The target is a bacterial nucleoside deaminase. Its site combines a helical surface, where hydrophobic and charged side chains mix, with a neighboring loop and strands.

Target sequence: MRDAPPPCASRAPRDPSDPRELRGLRELREPVTDTRPSDIDLALLREAIALSQDARGRGRHPFAALVADRDGRVVSRKGNNSMPPGGDPTQHAELAAAADSVAHLGPAELAGATLYTSAEPCAMCTGAIYWCGIGRIVYALSETRLLELTGDDPQNPTFALPCREVIAHGQRRIEVLGPLLEDEAAAAHVGFWTRRSDASPA

The binder is a 114-residue nanobody, starting as: QVQLVESGGGLVQVGGSLRLSCVVSGSPGGTFSMGWYRQAPGKRREMVADIFATGLELYAGSVKGRFTISRDNAKKTSYLQMNNVKPEDTGVYYCRLGGFDDYWGQGTQVTVSS

All structures and binding effects described here are computed predictions, not measurements. Numbering runs sequentially along each chain, without an antibody scheme.

Initially, binder Phe100 in CDR3 lies between helix and strand, while binder Asp101 and Asp102 form salt bridges with target Arg58 and Arg77, respectively. CDR1 and CDR2 lie mainly along the helix. Each step makes substitutions in the template, meaning the best design so far.

## Step 1: CDR2 and CDR3

The predicted outcome of p.Phe52Lys/p.Thr54Phe/p.Phe100Glu/p.Asp101Thr is a strongly destabilized complex. In the template, binder Phe52 and Thr54 rest against target Ala43, and binder Phe100 against target Leu51, Ala55 and Ala64. The variant cannot be placed reliably. Bringing charges to these nonpolar surfaces is a plausible cost, as is removing the salt bridge to target Arg58. The template stays.

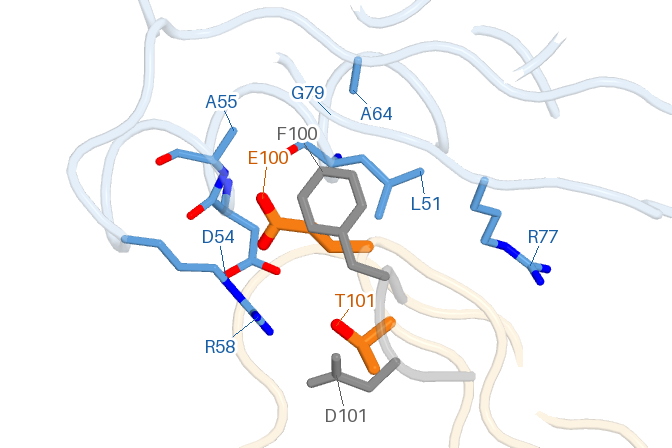
The substitutions p.Phe100Glu/p.Asp101Thr, overlaid on the template's pose near target Leu51 and Arg58, with old side chains gray, new ones orange and target residues blue. In every panel, a dashed line is a polar contact in that particular model; only those that persist from model to model count as bonds in the text.

## Step 2: All three loops

Evaluated for predicted binding, p.Ser33His/p.Leu56Ile/p.Leu58Lys/p.Phe100Arg is highly unfavorable. Binder Ser33 normally hydrogen-bonds to target Glu47 and Arg77, while the two leucines cover target Asp39, Ile40 and Gly72. No dependable arrangement emerges for the variant. Histidine may crowd the serine's partners, and arginine may suit the phenylalanine's niche poorly, but neither is tested alone. Nothing is kept.

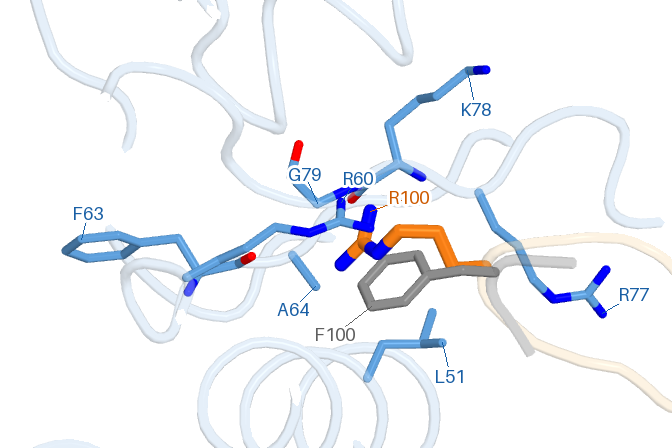
The p.Phe100Arg substitution, overlaid on the template's pose among target Leu51, Phe63 and Ala64.

## Step 3: Position 32

On this prediction, p.Phe32Asp would make binding much weaker. The binder's ring lies against target Ala50, Leu51 and Asp54. Although the new contacts are uncertain, aspartate probably gives up nonpolar packing and brings a negative charge near target Asp54. The template keeps Phe32.

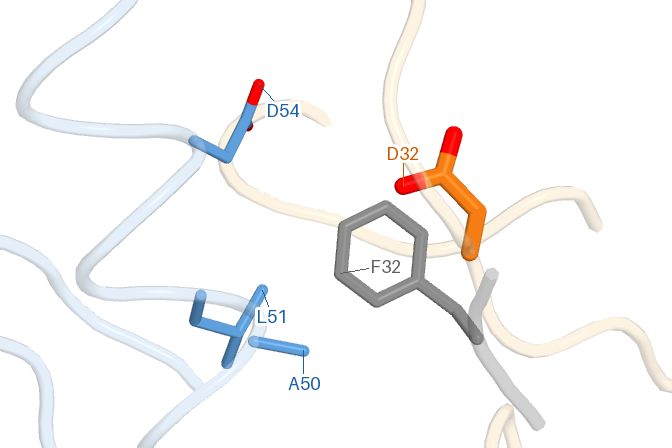
The p.Phe32Asp substitution beside target Ala50, Leu51 and Asp54.

## Step 4: Two polar side chains

Carrying p.Ser33Gly/p.Asp101Gln, the binder is expected to interact far more weakly than the template. Glycine lacks the hydroxyl that reaches target Glu47 and Arg77, and neutral glutamine cannot form a salt bridge with target Arg58. Either loss could matter, and there is no trustworthy model to separate them. Both substitutions are dropped.

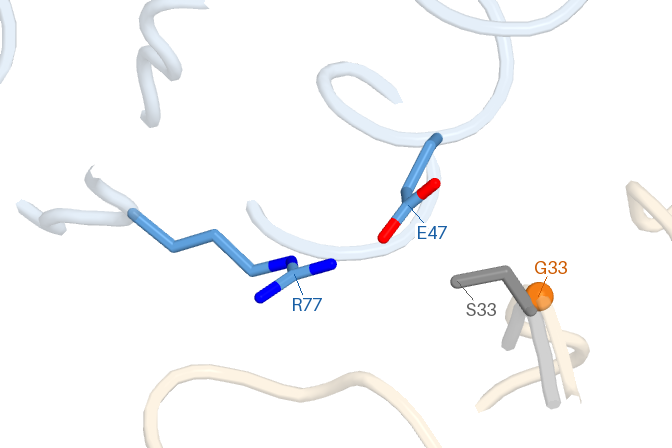
The p.Ser33Gly substitution with target Glu47 and Arg77.

## Step 5: Position 56

The p.Leu56Phe variant, set against the template, is a much stronger predicted binder. This CDR2 side chain keeps its contacts with target Asp39 and Ile40 and now reaches Ala43, suggesting that the broader ring covers the helix better.

The binder's CDR1 also adjusts. Its Thr31 gains packing against target Ala50 and hydrogen bonds to target Asp54, its Phe32 leaves target Ala50 and Leu51, and its Ser33 loses the bond to target Glu47. One substitution can thus rearrange distant contacts. This variant becomes the template.

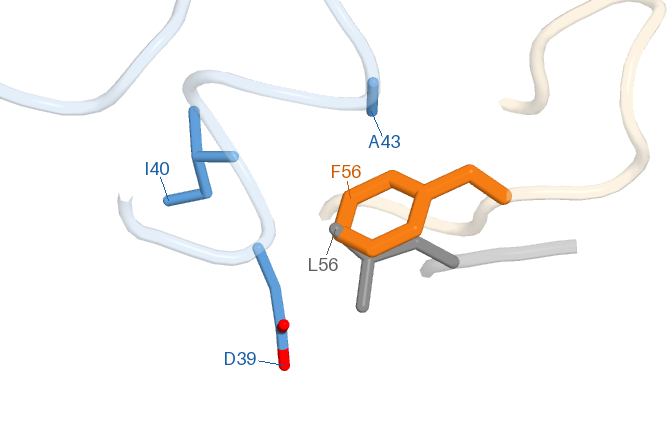
The p.Leu56Phe substitution with target Asp39, Ile40 and Ala43.

## Step 6: Positions 32 and 58

Introduce p.Phe32Leu/p.Leu58Arg and you get a steep decline in predicted binding. Binder Phe32 now has no stable target contact, whereas binder Leu58 meets target Ile40 and Gly72. The variant's placement is unresolved. Arginine may be too polar for that patch, or the phenylalanine may support CDR1's shape. The template stands.

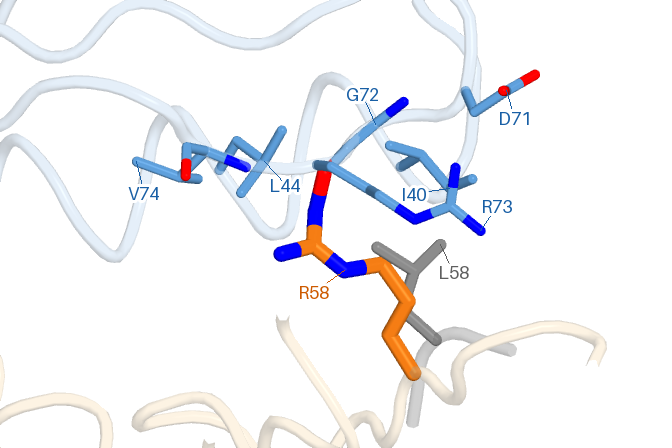
The p.Leu58Arg substitution near target Ile40, Leu44 and Gly72.

## Step 7: Three glycines and a ring

The computed outcome of p.Gly30Leu/p.Gly98Asp/p.Gly99Gln/p.Phe100Tyr is a far less stable complex. The binder's glycines only graze target Asp54, Arg77 and Leu51, but may permit tight turns and close approach. Tyrosine adds a hydroxyl where binder Phe100 is already closely surrounded. Crowding is possible, though no reliable structure confirms it, and the set is discarded.

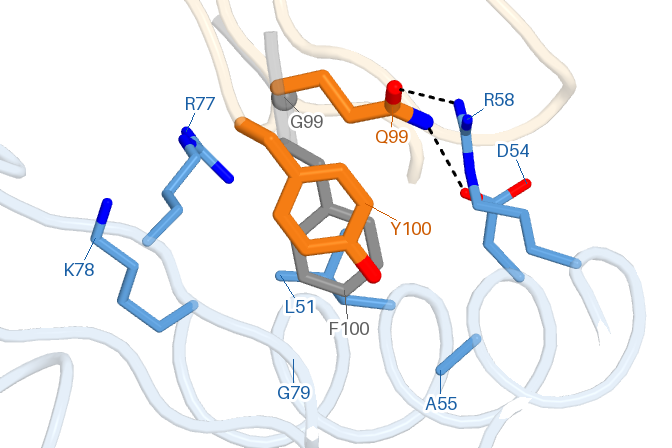
The p.Gly99Gln/p.Phe100Tyr substitutions among target Leu51, Ala55 and Arg77.

## Step 8: Positions 33 and 98

When p.Ser33Lys/p.Gly98Ser is evaluated, the predicted effect on binding is strongly unfavorable. Both binder positions face target Arg77, the serine through a hydrogen bond and the glycine only glancingly. The new geometry is uncertain, but lysine plausibly replaces that bond with bulk and charge repulsion. Neither substitution is retained.

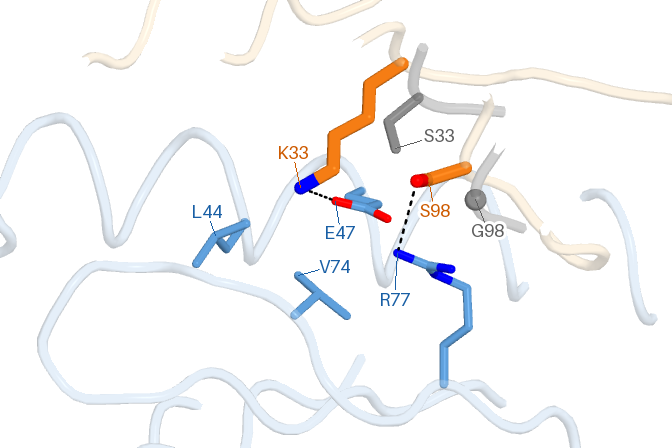
The p.Ser33Lys/p.Gly98Ser substitutions near target Glu47, Val74 and Arg77.

## Step 9: Across the interface

On this prediction, p.Thr31Phe/p.Thr54Asn/p.Leu58Ser/p.Gly98Asn would weaken binding greatly. Binder Thr31 gives up a hydroxyl that bonds to target Asp54, and binder Leu58 gives up the nonpolar bulk that meets target Ile40. The other two positions make only slight contact in the template. Without a credible bound model, these losses remain possible explanations. The template is unchanged.

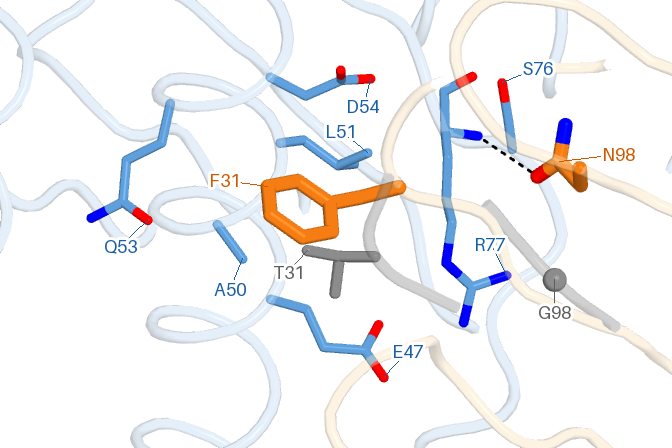
The p.Thr31Phe/p.Gly98Asn substitutions with target Ala50, Asp54 and Arg77.

## Step 10: Positions 57 and 98

Carrying p.Glu57Pro/p.Gly98Trp, the binder forms a stronger modelled interaction than the template does. Where glycine merely brushes target Arg77, binder Trp98 lies along target Val74, Val75, Ser76 and Arg77, with a backbone hydrogen bond to the last. Binder position 57 makes no lasting contact before or after.

Elsewhere, binder Asp50 gains a salt bridge to target Arg77, and binder Arg96 no longer sits near that like charge. Binder Thr31 and Phe52 gain packing against target Leu51 and Ala43, respectively, although the threonine loses a hydrogen bond to target Asp54. Covering the strand with tryptophan seems the likeliest benefit, but proline could contribute by stiffening CDR2. Both enter the template.

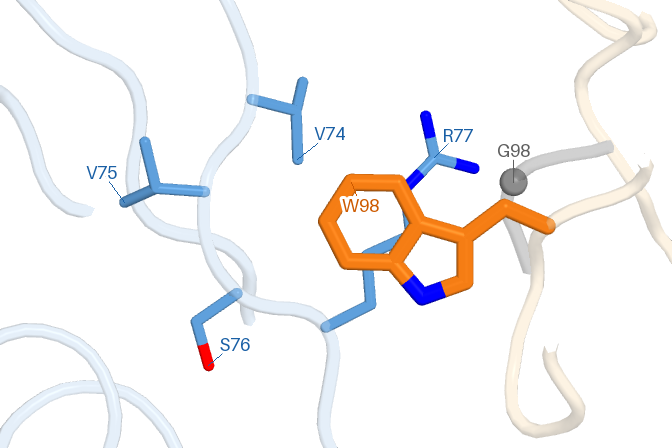
The p.Gly98Trp substitution beside target Val74, Val75, Ser76 and Arg77.

## Step 11: Positions 32 and 58 revisited

Set against the template, the p.Phe32Asp/p.Leu58Gln variant is predicted to be a far weaker binder. Binder Phe32 now skims target Glu47, and binder Leu58 rests on target Gly72. The variant has no well-defined placement. Aspartate alone is costly in step 3 and may be again, so glutamine's share is unknown. Both are set aside.

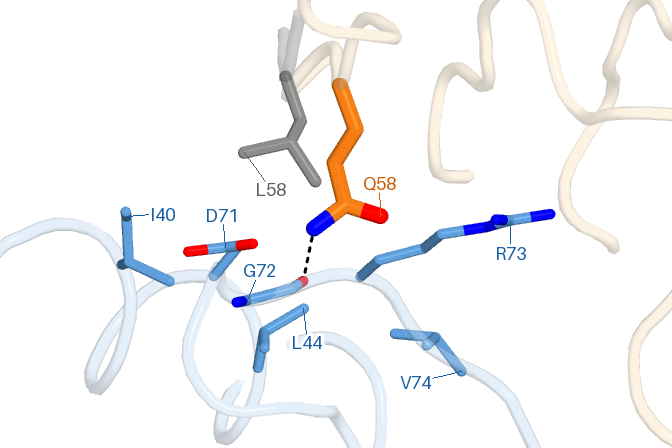
The p.Leu58Gln substitution near target Ile40, Leu44 and Gly72.

## Step 12: Positions 29 and 52

Introduce p.Gly29Ser/p.Phe52Leu and the result is an improvement in computed binding. Binder Leu52 meets target Ala43, Leu44 and Glu47 just as phenylalanine does, and binder position 29 still only grazes target Arg58. Meanwhile, binder Leu58 shifts from target Gly72 to Ile40. These small differences do not clearly explain the gain. Both substitutions are carried forward.

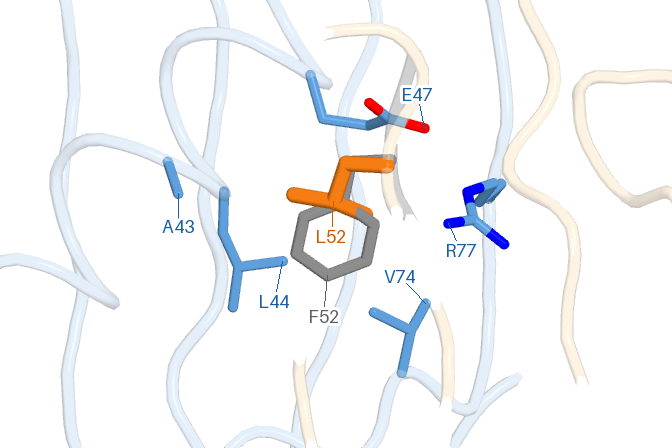
The p.Phe52Leu substitution with target Ala43, Leu44 and Glu47.

## Step 13: Longer polar side chains

The expected outcome of p.Gly30Arg/p.Thr31His/p.Leu52Lys/p.Asp101Glu is severe destabilization of the complex. The variant's contacts cannot be assigned with confidence. As in step 1, lysine would put a charge by target Ala43 and Leu44. The bulkier CDR1 residues may disturb bonding to target Asp54, and glutamate keeps its predecessor's charge but changes the reach toward target Arg58. None is adopted.

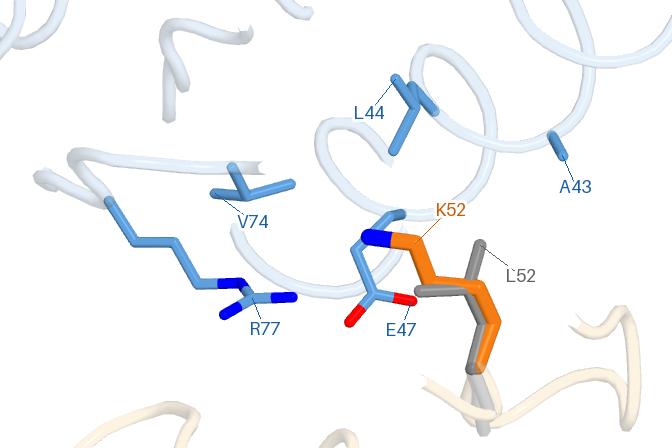
The p.Leu52Lys substitution, overlaid on the template's pose beside target Ala43, Leu44 and Glu47.

## Step 14: Position 99

For p.Gly99Leu, the computed call on binding is highly unfavorable. Glycine lightly touches target Leu51 and Arg77, whereas leucine settles against target Leu51 and Asp54. However, binder Phe100 loses target Ala64, binder Leu58 loses target Ile40, and the salt bridge from binder Asp50 to target Arg77 disappears. The extra bulk appears to buy local contact at the expense of overall fit. The template keeps glycine.

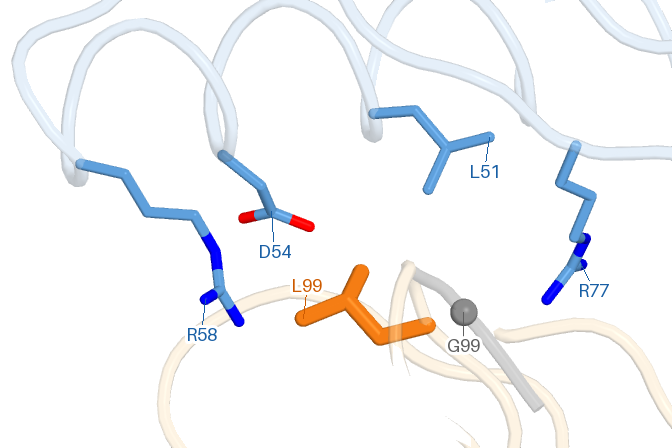
The p.Gly99Leu substitution among target Leu51, Asp54, Arg58 and Arg77.

## Step 15: Position 52 and CDR3

On this prediction, p.Leu52Tyr/p.Trp98Gln/p.Gly99Asp/p.Asp101Tyr would make binding much weaker. Binder Tyr52 adds hydrogen bonds to the target backbone at Gly72 and Val74, and binder Ser29 bonds to target Arg58. Yet binder Gln98 retains only target Arg77 along the strand, and binder Asp99 hardly engages. The salt bridges to target Arg58 and Arg77 both vanish. The new bonds apparently cannot repay the lost packing and charge pairing, and the template remains.

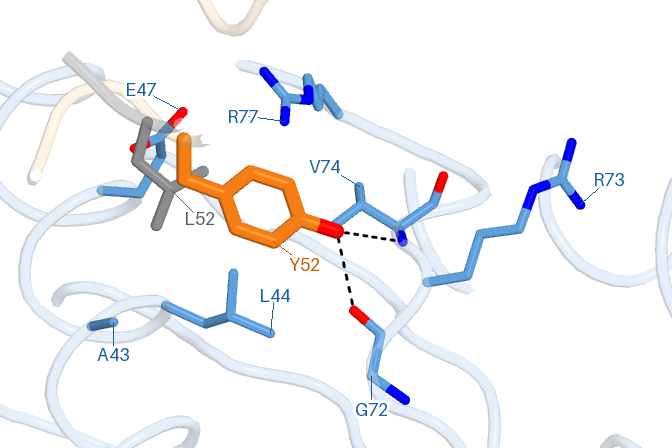
The p.Leu52Tyr substitution with target Leu44, Glu47, Gly72 and Val74.

## Step 16: Positions 52 and 100

Carrying p.Leu52His/p.Phe100Pro, the binder has a far weaker predicted interaction than the template. No convincing complex is obtained. Proline restricts the backbone and probably cannot fill the space between target Leu51, Ala64 and Gly79, while histidine brings polarity toward target Ala43 and Leu44. Neither is kept.

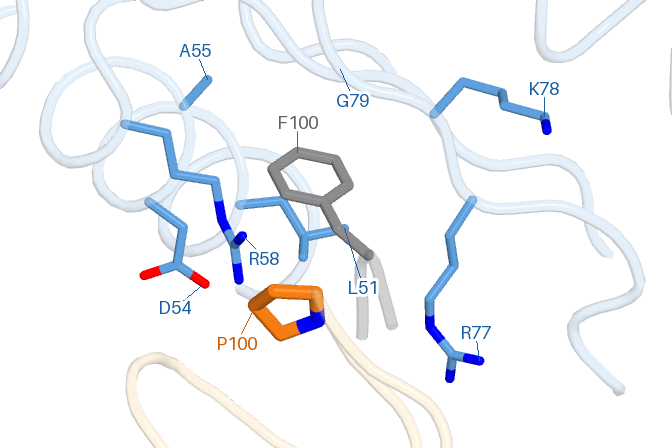
The p.Phe100Pro substitution near target Leu51, Ala55 and Gly79.

## Step 17: Positions 31, 53, 58 and 99

The p.Thr31Ala/p.Ala53Ser/p.Leu58Ile/p.Gly99Ser variant, compared with the template, is a stronger predicted binder. Binder Ser53 turns a faint contact with target Glu47 into side-chain and backbone hydrogen bonds. Binder Ile58 meets target Leu44 and Gly72 instead of Ile40. Binder Ala31 lacks threonine's hydroxyl but preserves packing against target Ala50 and the backbone bond to target Asp54, and binder Ser99 makes only light contact.

The bonds to target Glu47 may outweigh the losses, which include the salt bridge from binder Asp50 to target Arg77, but no substitution is isolated. All four are kept.

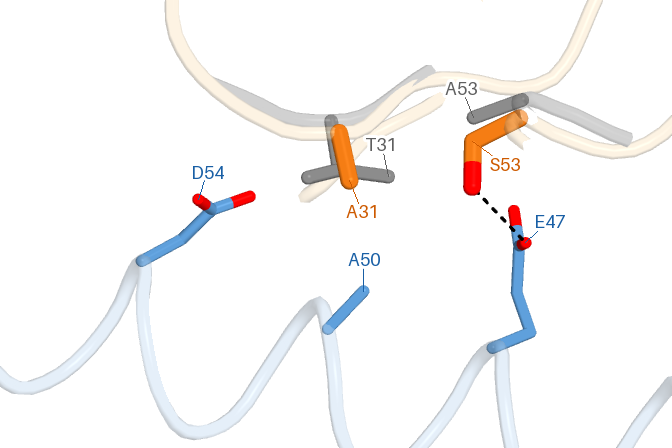
The p.Thr31Ala/p.Ala53Ser substitutions with target Glu47, Ala50 and Asp54.

## What the target asks of a binder

Step 17 gives the best design overall, predicted to bind far better than the start: QVQLVESGGGLVQVGGSLRLSCVVSGSPSGAFSMGWYRQAPGKRREMVADILSTGFPIYAGSVKGRFTISRDNAKKTSYLQMNNVKPEDTGVYYCRLWSFDDYWGQGTQVTVSS

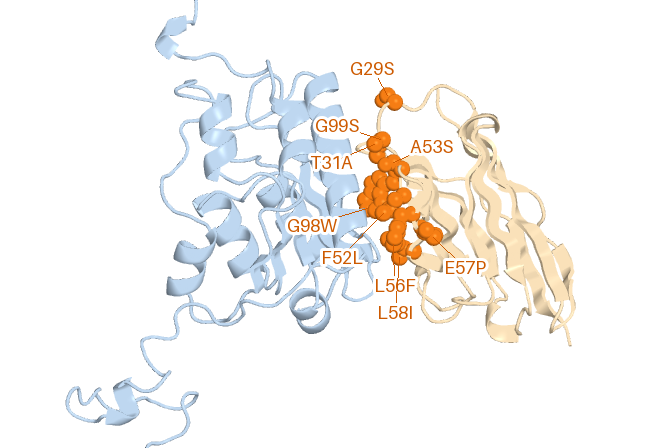
The whole final complex, with the target pale blue, the binder pale orange and side chains that differ from the start as orange spheres.

The predictions favor aromatic side chains across the site: binder Phe56 against target Ile40 and Ala43, binder Trp98 along the target strand from Val74 to Arg77, and binder Phe100 among target Leu51, Ala55 and Ala64. Only the first has its benefit isolated. Aliphatic residues at binder positions 52 and 58 complete the packing around target Leu44.

The favored polar contacts use short side chains: binder Ser33 with target Arg77, binder Ser53 with target Glu47, and binder Asp101 with target Arg58. Alanine or threonine at binder position 31 allows the backbone bond to target Asp54.

On the binder, single substitutions argue against aspartate at 32 and leucine-sized bulk at 99, where glycine or serine fits. Combined substitutions suggest, less directly, avoiding charge at 52, 58 and 100, and large side chains at 31 and 33.